Substitutions in a nanobody against Oceanibaculum RcdA

The target was RcdA, the regulator of CtrA degradation, from Oceanibaculum.

Target sequence: MAILPIDRAYSEIFALLIEARDCVIDMRRRRGAHYAGSVDARASYEALRVTSRLTHAMAWVMVQKAVGSGEMTVQEARDERHRLGGQQVCLHEPEEDLDLPPHLDSLLSRSLAIYRRIERLDRQHGGGQHGGVPASH

Starting nanobody, numbered sequentially rather than by an antibody scheme: DVQLVESGGGLVQAGGSLRLSCAASGFTFSRFNMYWGRQAPGKGREWVSGISGSGSSTAYASSVKGRFTISRDNAKNTLYLQMNNLKPEDTALYYCARRHRRGSAEYYWGQGTQVTVSS

A model of the two together, with the target as the first chain:
Amino acid sequence: MAILPIDRAYSEIFALLIEARDCVIDMRRRRGAHYAGSVDARASYEALRVTSRLTHAMAWVMVQKAVGSGEMTVQEARDERHRLGGQQVCLHEPEEDLDLPPHLDSLLSRSLAIYRRIERLDRQHGGGQHGGVPASH
Amino acid sequence: DVQLVESGGGLVQAGGSLRLSCAASGFTFSRFNMYWGRQAPGKGREWVSGISGSGSSTAYASSVKGRFTISRDNAKNTLYLQMNNLKPEDTALYYCARRHRRGSAEYYWGQGTQVTVSS
């Protein structure tokens, strides 16, 4: 009956990955119609950032699902390689005044929102199991 | 202060059409991408459509592509959403939105205008 937050996160991230694929396809189609320049390169970098956010978030979610199914122990899931990654790239926000296509611009906002939500969950799981070691600072 | 005021919602039969408007003030309208979002009962907010500041580029959620058309009139500081071939699943509170800043996860939202599509 109740849906775990992880299952909802999985569905949301998957839908965003499909949108990101469609966005990249549209951007490439427009380039084939007499379009080139530094704005295209910056847009391409931002599309990679969206993808990076979503793939890192999905990888974390899949680890949590594996724990829930018994395929992985809680101790195994705490391994550094299973923690949320990519913060240096994924938390970066582009400079203002970049004129991005509106779909990509929307995906940047939504991918950041879900990445930060997963980051908060990762801190809770990695920093202490339901009240283990209290975070200070 | 950024203000967004939506209008044009109402009750319409399936297959019908509506045109939503959003009056914008408190910022240089033409410099910002604008968006429509919606929230159906019991669901989270859903991105519907977006349009670039100049109006030259548009994008749509797959569920509305081909049926909805976003447009803007920068001289009137107004955003529009033409909704055709409406379906019961389009029933929602529709919001006009502008992002706080590029790449941010936060938006300015209007109060919304209700669209109800009956079978």

All structures and binding effects described here were predicted, not measured.

1. R102L + Y107D, both in the binder's CDR3, was predicted to be damaging. In the starting design, R102 lay against target L98 and D99 and hydrogen-bonded to the L98 backbone, while Y107 hydrogen-bonded to target S109. The mutant could not be placed reliably on the target. Loss of either bond may have contributed, and the starting design remained the running best.

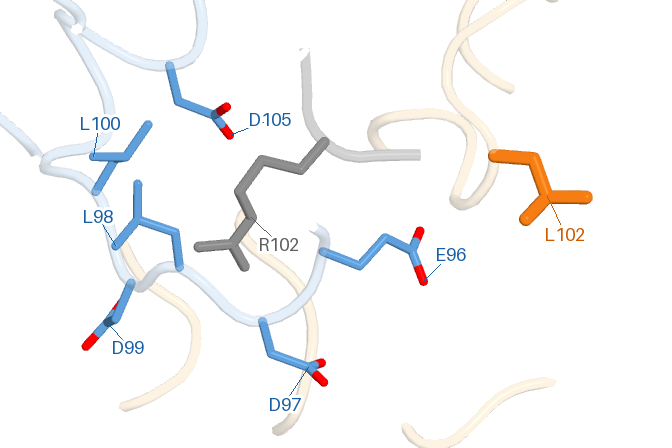
R102L overlaid on the earlier pose near target L98 and D99, with the old side chain gray, the new one orange and target residues blue. Throughout, dashed lines are the polar contacts of just the one model drawn; the description keeps to bonds found in a majority of the models.

2. G50D, in CDR2, was also predicted to be damaging. The glycine had only grazed target P102, and no dependable binding mode emerged for the mutant. A charged side chain may have been hard to accommodate so close to the nonpolar proline ring.

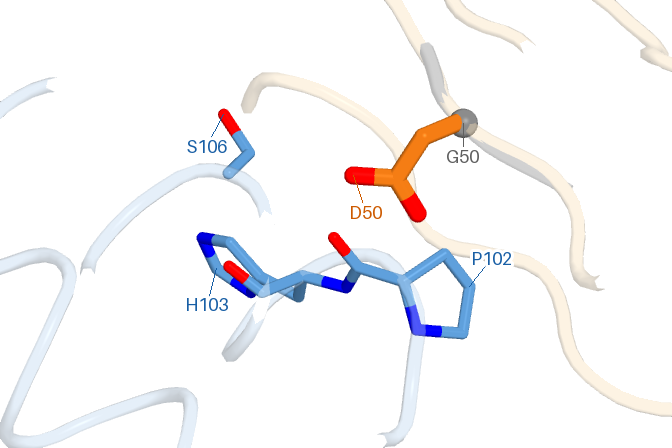
G50D overlaid on the earlier pose, with target P102, H103 and S106.

3. The CDR3 pair G103Y + S104A was predicted to be tolerated. Where glycine had made only glancing contacts, tyrosine hydrogen-bonded to target E46 and rested against P94, L98 and L108. Binder residue 104 stayed marginal, brushing target L112 instead of E93 and S109. Elsewhere, binder S57 lost its hydrogen bond to target R30, which may have offset the gains. Neither substitution was kept.

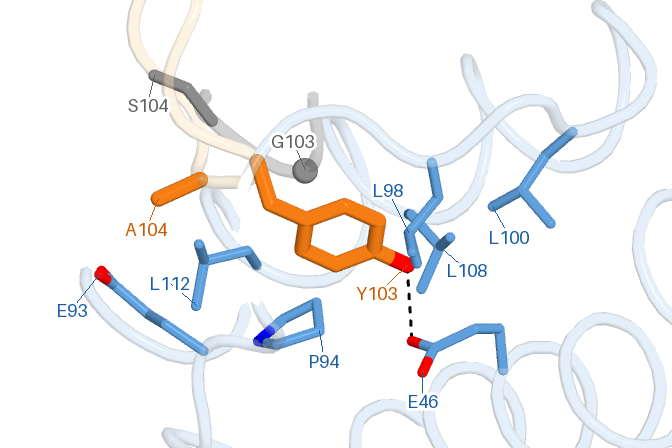
G103Y + S104A, with target E46, P94, L98, L108 and L112.

4. For S52Y, in CDR2, the predicted effect was damaging. The serine had lightly touched target P102, whereas the mutant had no convincing position on the target. An aromatic ring may have needed more room than this site offered.

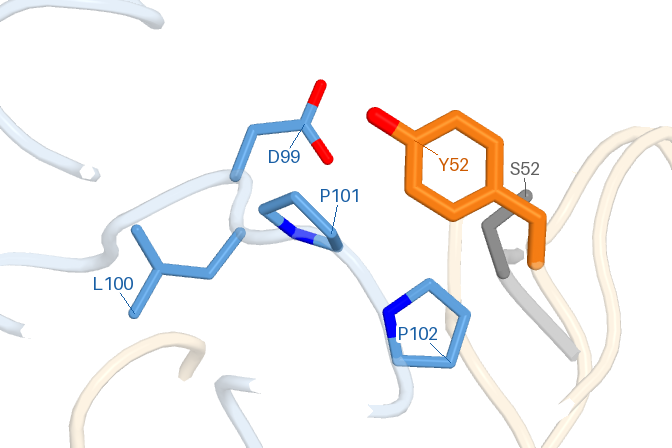
S52Y, with target D99, L100, P101 and P102.

5. Y35F + G50D was predicted to be damaging. Binder Y35, in CDR1, had contacted target P102, D105 and S106 and hydrogen-bonded to D105. Phenylalanine lacks the hydroxyl for that bond, but the mutant's placement was too uncertain to interpret. Because G50D was already unfavorable alone, the cost of Y35F remained unknown.

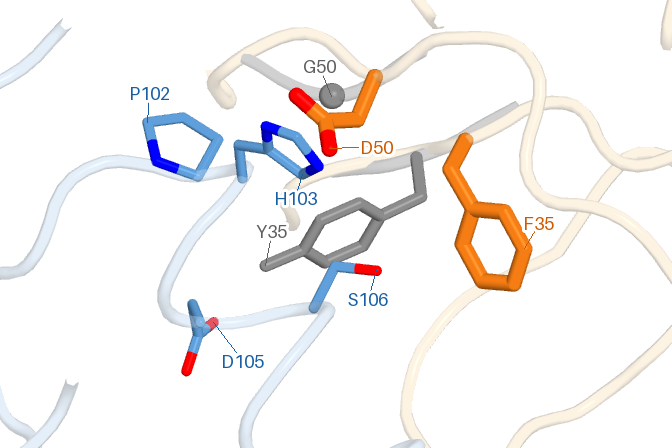
Y35F + G50D, with target P102, H103, D105 and S106.

6. The mutant T58K + R102L was predicted to be tolerated. In CDR2, threonine had skimmed target R30 and P102, and lysine skimmed only the proline. Leucine gave up the arginine's hydrogen bond to the target L98 backbone but lay against D97, L98 and L100, suggesting that nonpolar contact could stand in for that bond. The running best was unchanged.

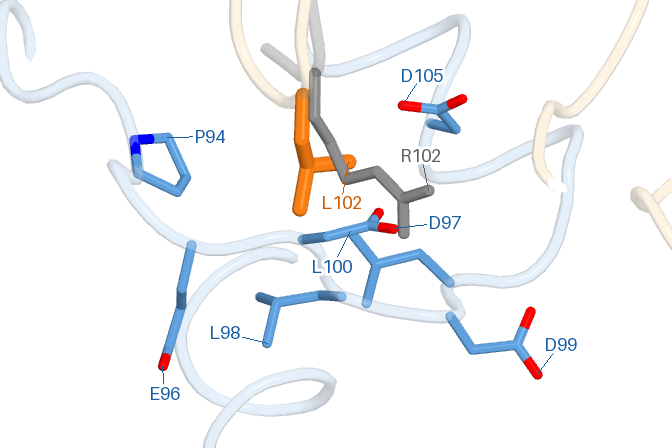
R102L, with target D97, L98, D99 and L100.

7. S57D + R102S was predicted to be advantageous and became the running best. In CDR2, aspartate replaced the serine's hydrogen bond to target R30 with a salt bridge and stayed against target P102. In CDR3, S102 preserved the bond to the target L98 backbone and added one from its own backbone to target D97. Both charge pairing with R30 and closer engagement of the target loop were plausible benefits, but this mutant did not separate them.

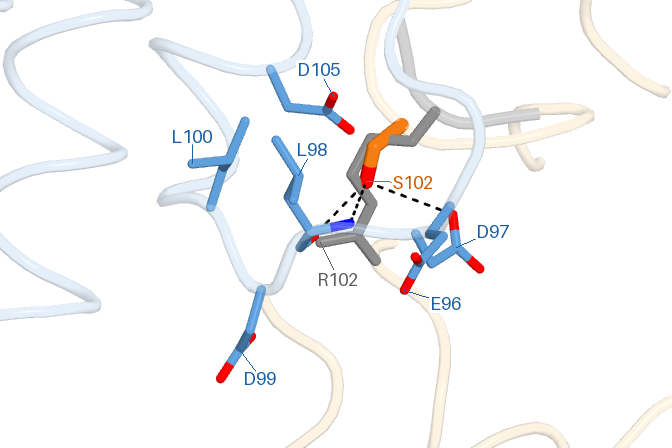
R102S, with target D97, L98 and D99.

8. S102P was predicted to be tolerated. Proline, which has neither a hydroxyl nor a backbone NH, lost both of the serine's hydrogen bonds and instead sat against target E96 and D97. Those bonds therefore appeared replaceable, although the running best retained serine.

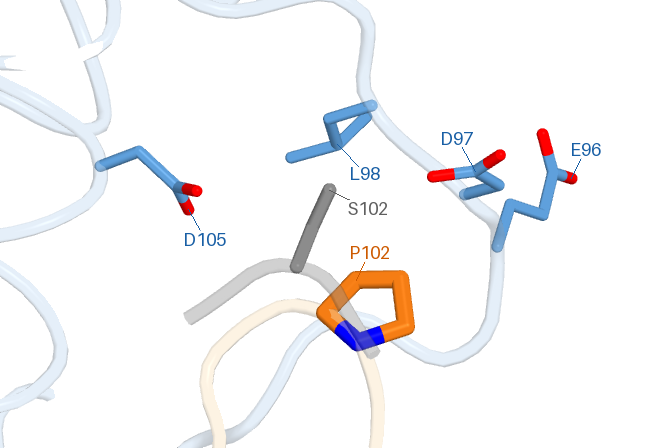
S102P, with target E96, D97 and L98.

9. A damaging effect was predicted for D57T. Threonine maintained the contact with target P102 but, being neutral, could not form the salt bridge with target R30. This single substitution suggested that the negative charge at binder position 57 was valuable, and aspartate was retained.

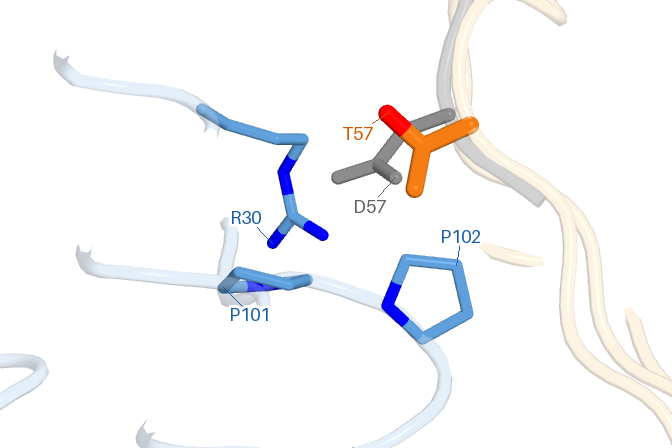
D57T, with target R30, P101 and P102.

10. N33S + R101E was predicted to be damaging. Binder N33, in CDR1, had hydrogen-bonded to the target L100 backbone and touched P102, whereas the shorter serine made no consistent contact. In CDR3, the charge reversal removed a salt bridge from R101 to target E93 and left glutamate at the fringe of the acidic E95 and D97. Shorter reach, charge repulsion or both could have been responsible.

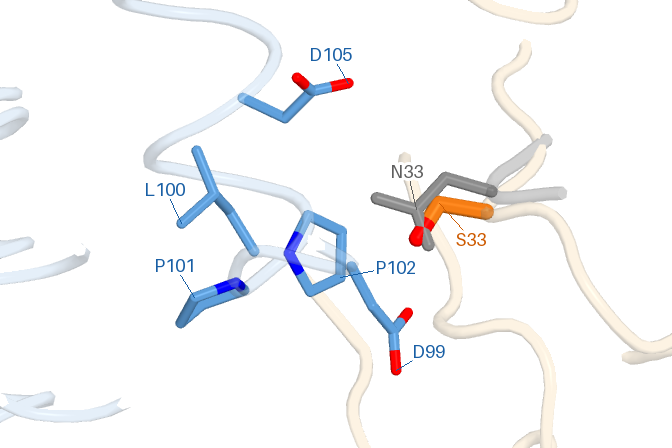
N33S, with target L100, P102 and D105.

11. The CDR1 pair F32W + N33Y was predicted to be severely damaging. Binder F32 had scarcely reached target D97, while N33 had held the target L100 backbone. No reliable complex was obtained with the two larger residues. Crowding and loss of the asparagine's hydrogen bond were possible causes, but neither substitution could be singled out.

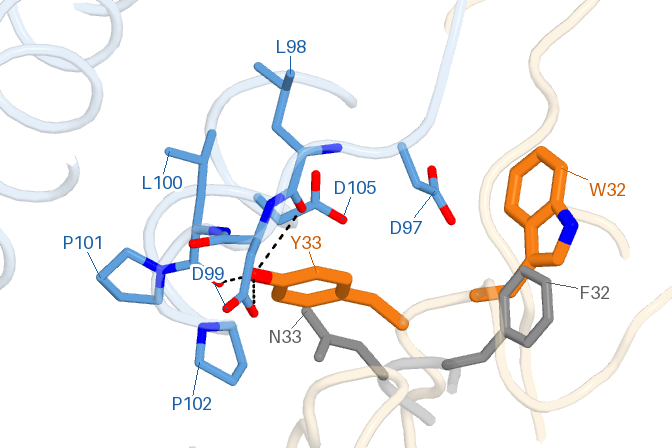
F32W + N33Y, with target D97, L100 and P102.

12. S102P + E106D, both in CDR3, was predicted to be advantageous, and the pair was carried forward. Proline exchanged the serine's hydrogen bonds for contact with target E96 and L100. Neither glutamate nor aspartate at binder position 106 engaged the target consistently, and binder Y107 lost its packing against target S109. Since S102P alone had been neutral, E106D seemed to matter, by itself or together with the proline, but the contacts did not explain how.

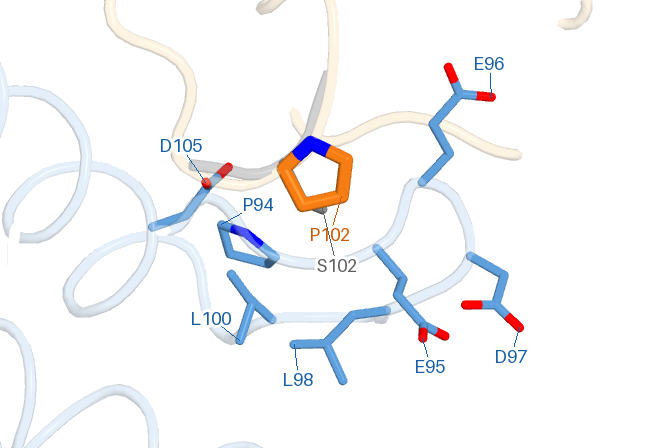
S102P, with target E96, D97, L98 and L100.

13. Binder P102H was predicted to be damaging. Histidine made a backbone hydrogen bond to target E96 but lost the proline's packing against E96 and L100. Binder R99 gained a bond to the target D105 backbone, and Y107 settled back against target S109. However, binder S52 drew away from target P102, and the binder G103 backbone lost its bond to target D105. The rigid proline may have supported a more favorable loop shape in this design, and it was retained.

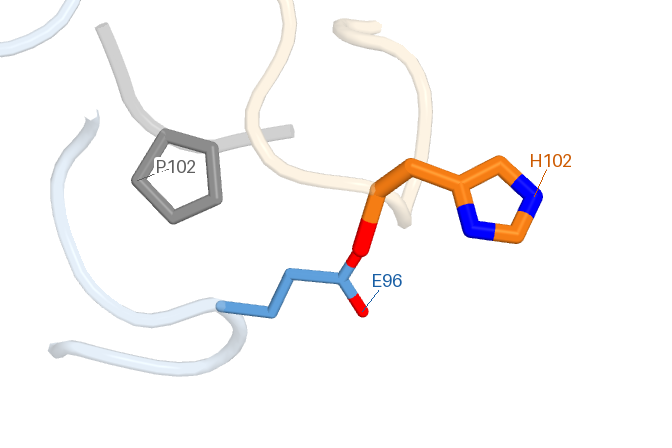
Binder P102H beside target E96, with the earlier binder overlaid on the new pose.

14. The conservative substitution Y107F was predicted to be damaging. Phenylalanine rested against target S109 but could not reproduce the tyrosine's hydrogen bond. The contacts of binder S52 with target P102 and of binder G103 with target D105 were again lost. New contacts from binder Y35 to target S106 and from R99 to the target D105 backbone did not compensate. The hydroxyl may thus have helped position CDR3 on the target helix.

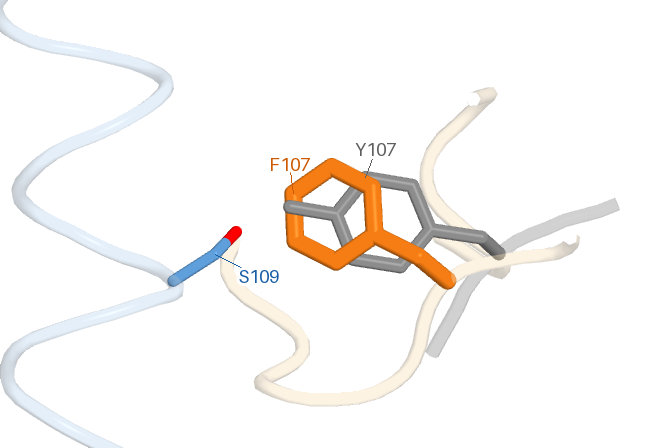
Y107F, with target S109.

15. For R99P, in CDR3, the prediction was advantageous, and the mutant became the running best. Arginine had formed a salt bridge with target D105 and a hydrogen bond with S109, whereas proline only brushed D105. Meanwhile, binder Y35 gained a hydrogen bond to the target P102 backbone, and Y107 regained its packing against target S109. The direct contacts at position 99 did not explain the gain; proline may have constrained the loop or let neighboring residues fit better.

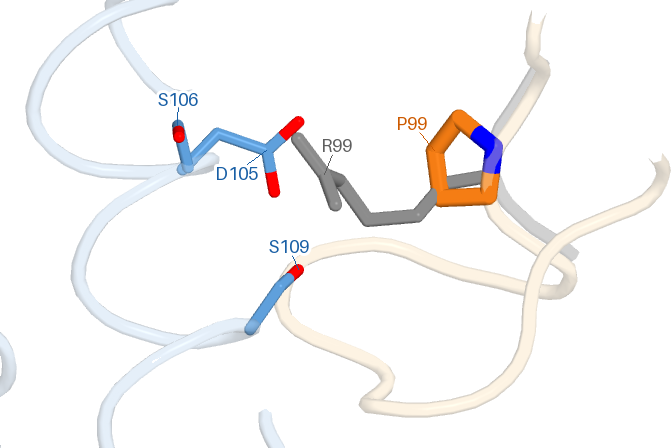
R99P, with target D105, S106 and S109.

16. G103L was predicted to be strongly damaging. Leucine reached target P94, L98, L100 and L108, but the glycine's backbone hydrogen bond to target D105 disappeared. Binder S52 also lost its packing against target P102, as did binder P102 against target E96. Bulk alone was an incomplete explanation, since tyrosine had been tolerated here in mutant 3. That earlier loop lacked the G103 bond and both prolines, so the remodelled CDR3 may have become more dependent on glycine.

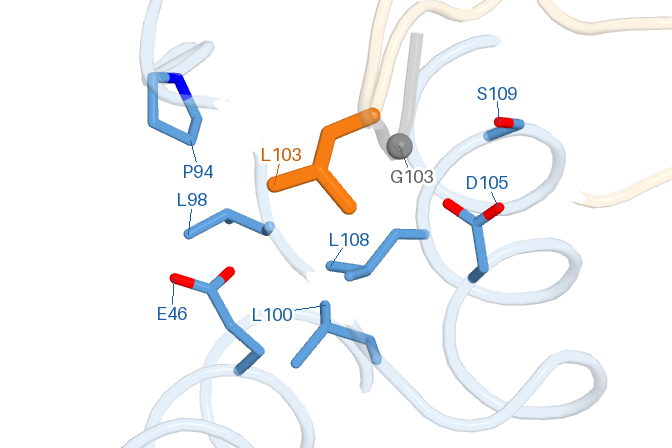
G103L, with target P94, L98, L100, D105 and L108.

17. N33S + G103L was likewise predicted to be severely damaging. In the running best, N33 hydrogen-bonded to the target L100 backbone and to D105, which also bonded to the binder G103 backbone. The mutant yielded no trustworthy arrangement on the target. G103L had been very costly alone, so any added effect of N33S was unresolved, and neither was kept.

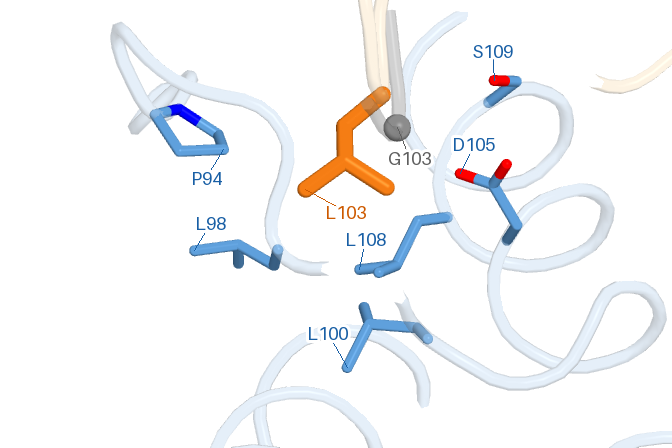
G103L in the double mutant, with target L98, L100, D105 and L108.

The overall best design was mutant 15, which carried S57D + R99P + R102P + E106D relative to the start. It was predicted to be far better than the starting nanobody, with a confidently modelled interface.

Final sequence: DVQLVESGGGLVQAGGSLRLSCAASGFTFSRFNMYWGRQAPGKGREWVSGISGSGSDTAYASSVKGRFTISRDNAKNTLYLQMNNLKPEDTALYYCARPHRPGSADYYWGQGTQVTVSS

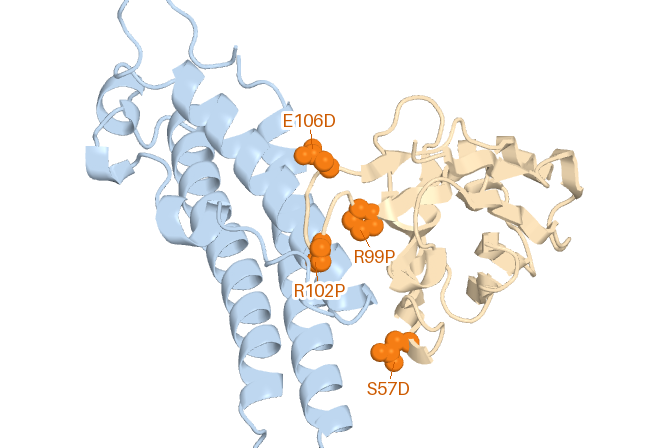
The final complex, with the target pale blue, the binder pale orange and side chains that differ from the start as orange spheres.

Taken together, the predictions favored a binder that gripped the target's E93 to P101 loop and the following helix through well-placed polar groups. They supported an acidic residue at binder position 57, facing target R30, and a tyrosine at 107, bonding to target S109. In the best model, binder N33, Y35 and the G103 backbone converged on target D105, while the N33 amide and Y35 hydroxyl also suited the target backbone at L100 and P102. Binder R101 bonded to the target P94 backbone, and the S104 backbone to target S109. The aromatic framework residue W47 covered target H103, S106 and R110, while the small binder residues A59 and A105 met target H103 and the L112 and A113 pair, respectively; these three positions were never varied.

Within CDR3, the predictions favored prolines at 99 and 102 in combination with glycine at 103 and aspartate at 106, perhaps more for loop shape than for direct contact. They disfavored aspartate at binder position 50 and tyrosine at 52, both beside target P102, as well as histidine at binder position 102 and leucine at 103 in the remodelled loop. Every mutant that replaced N33 also fared worse, although each carried a second substitution. Added hydrophobic contact was not favored when it came at the expense of the hydrogen bonds to target D105 and S109.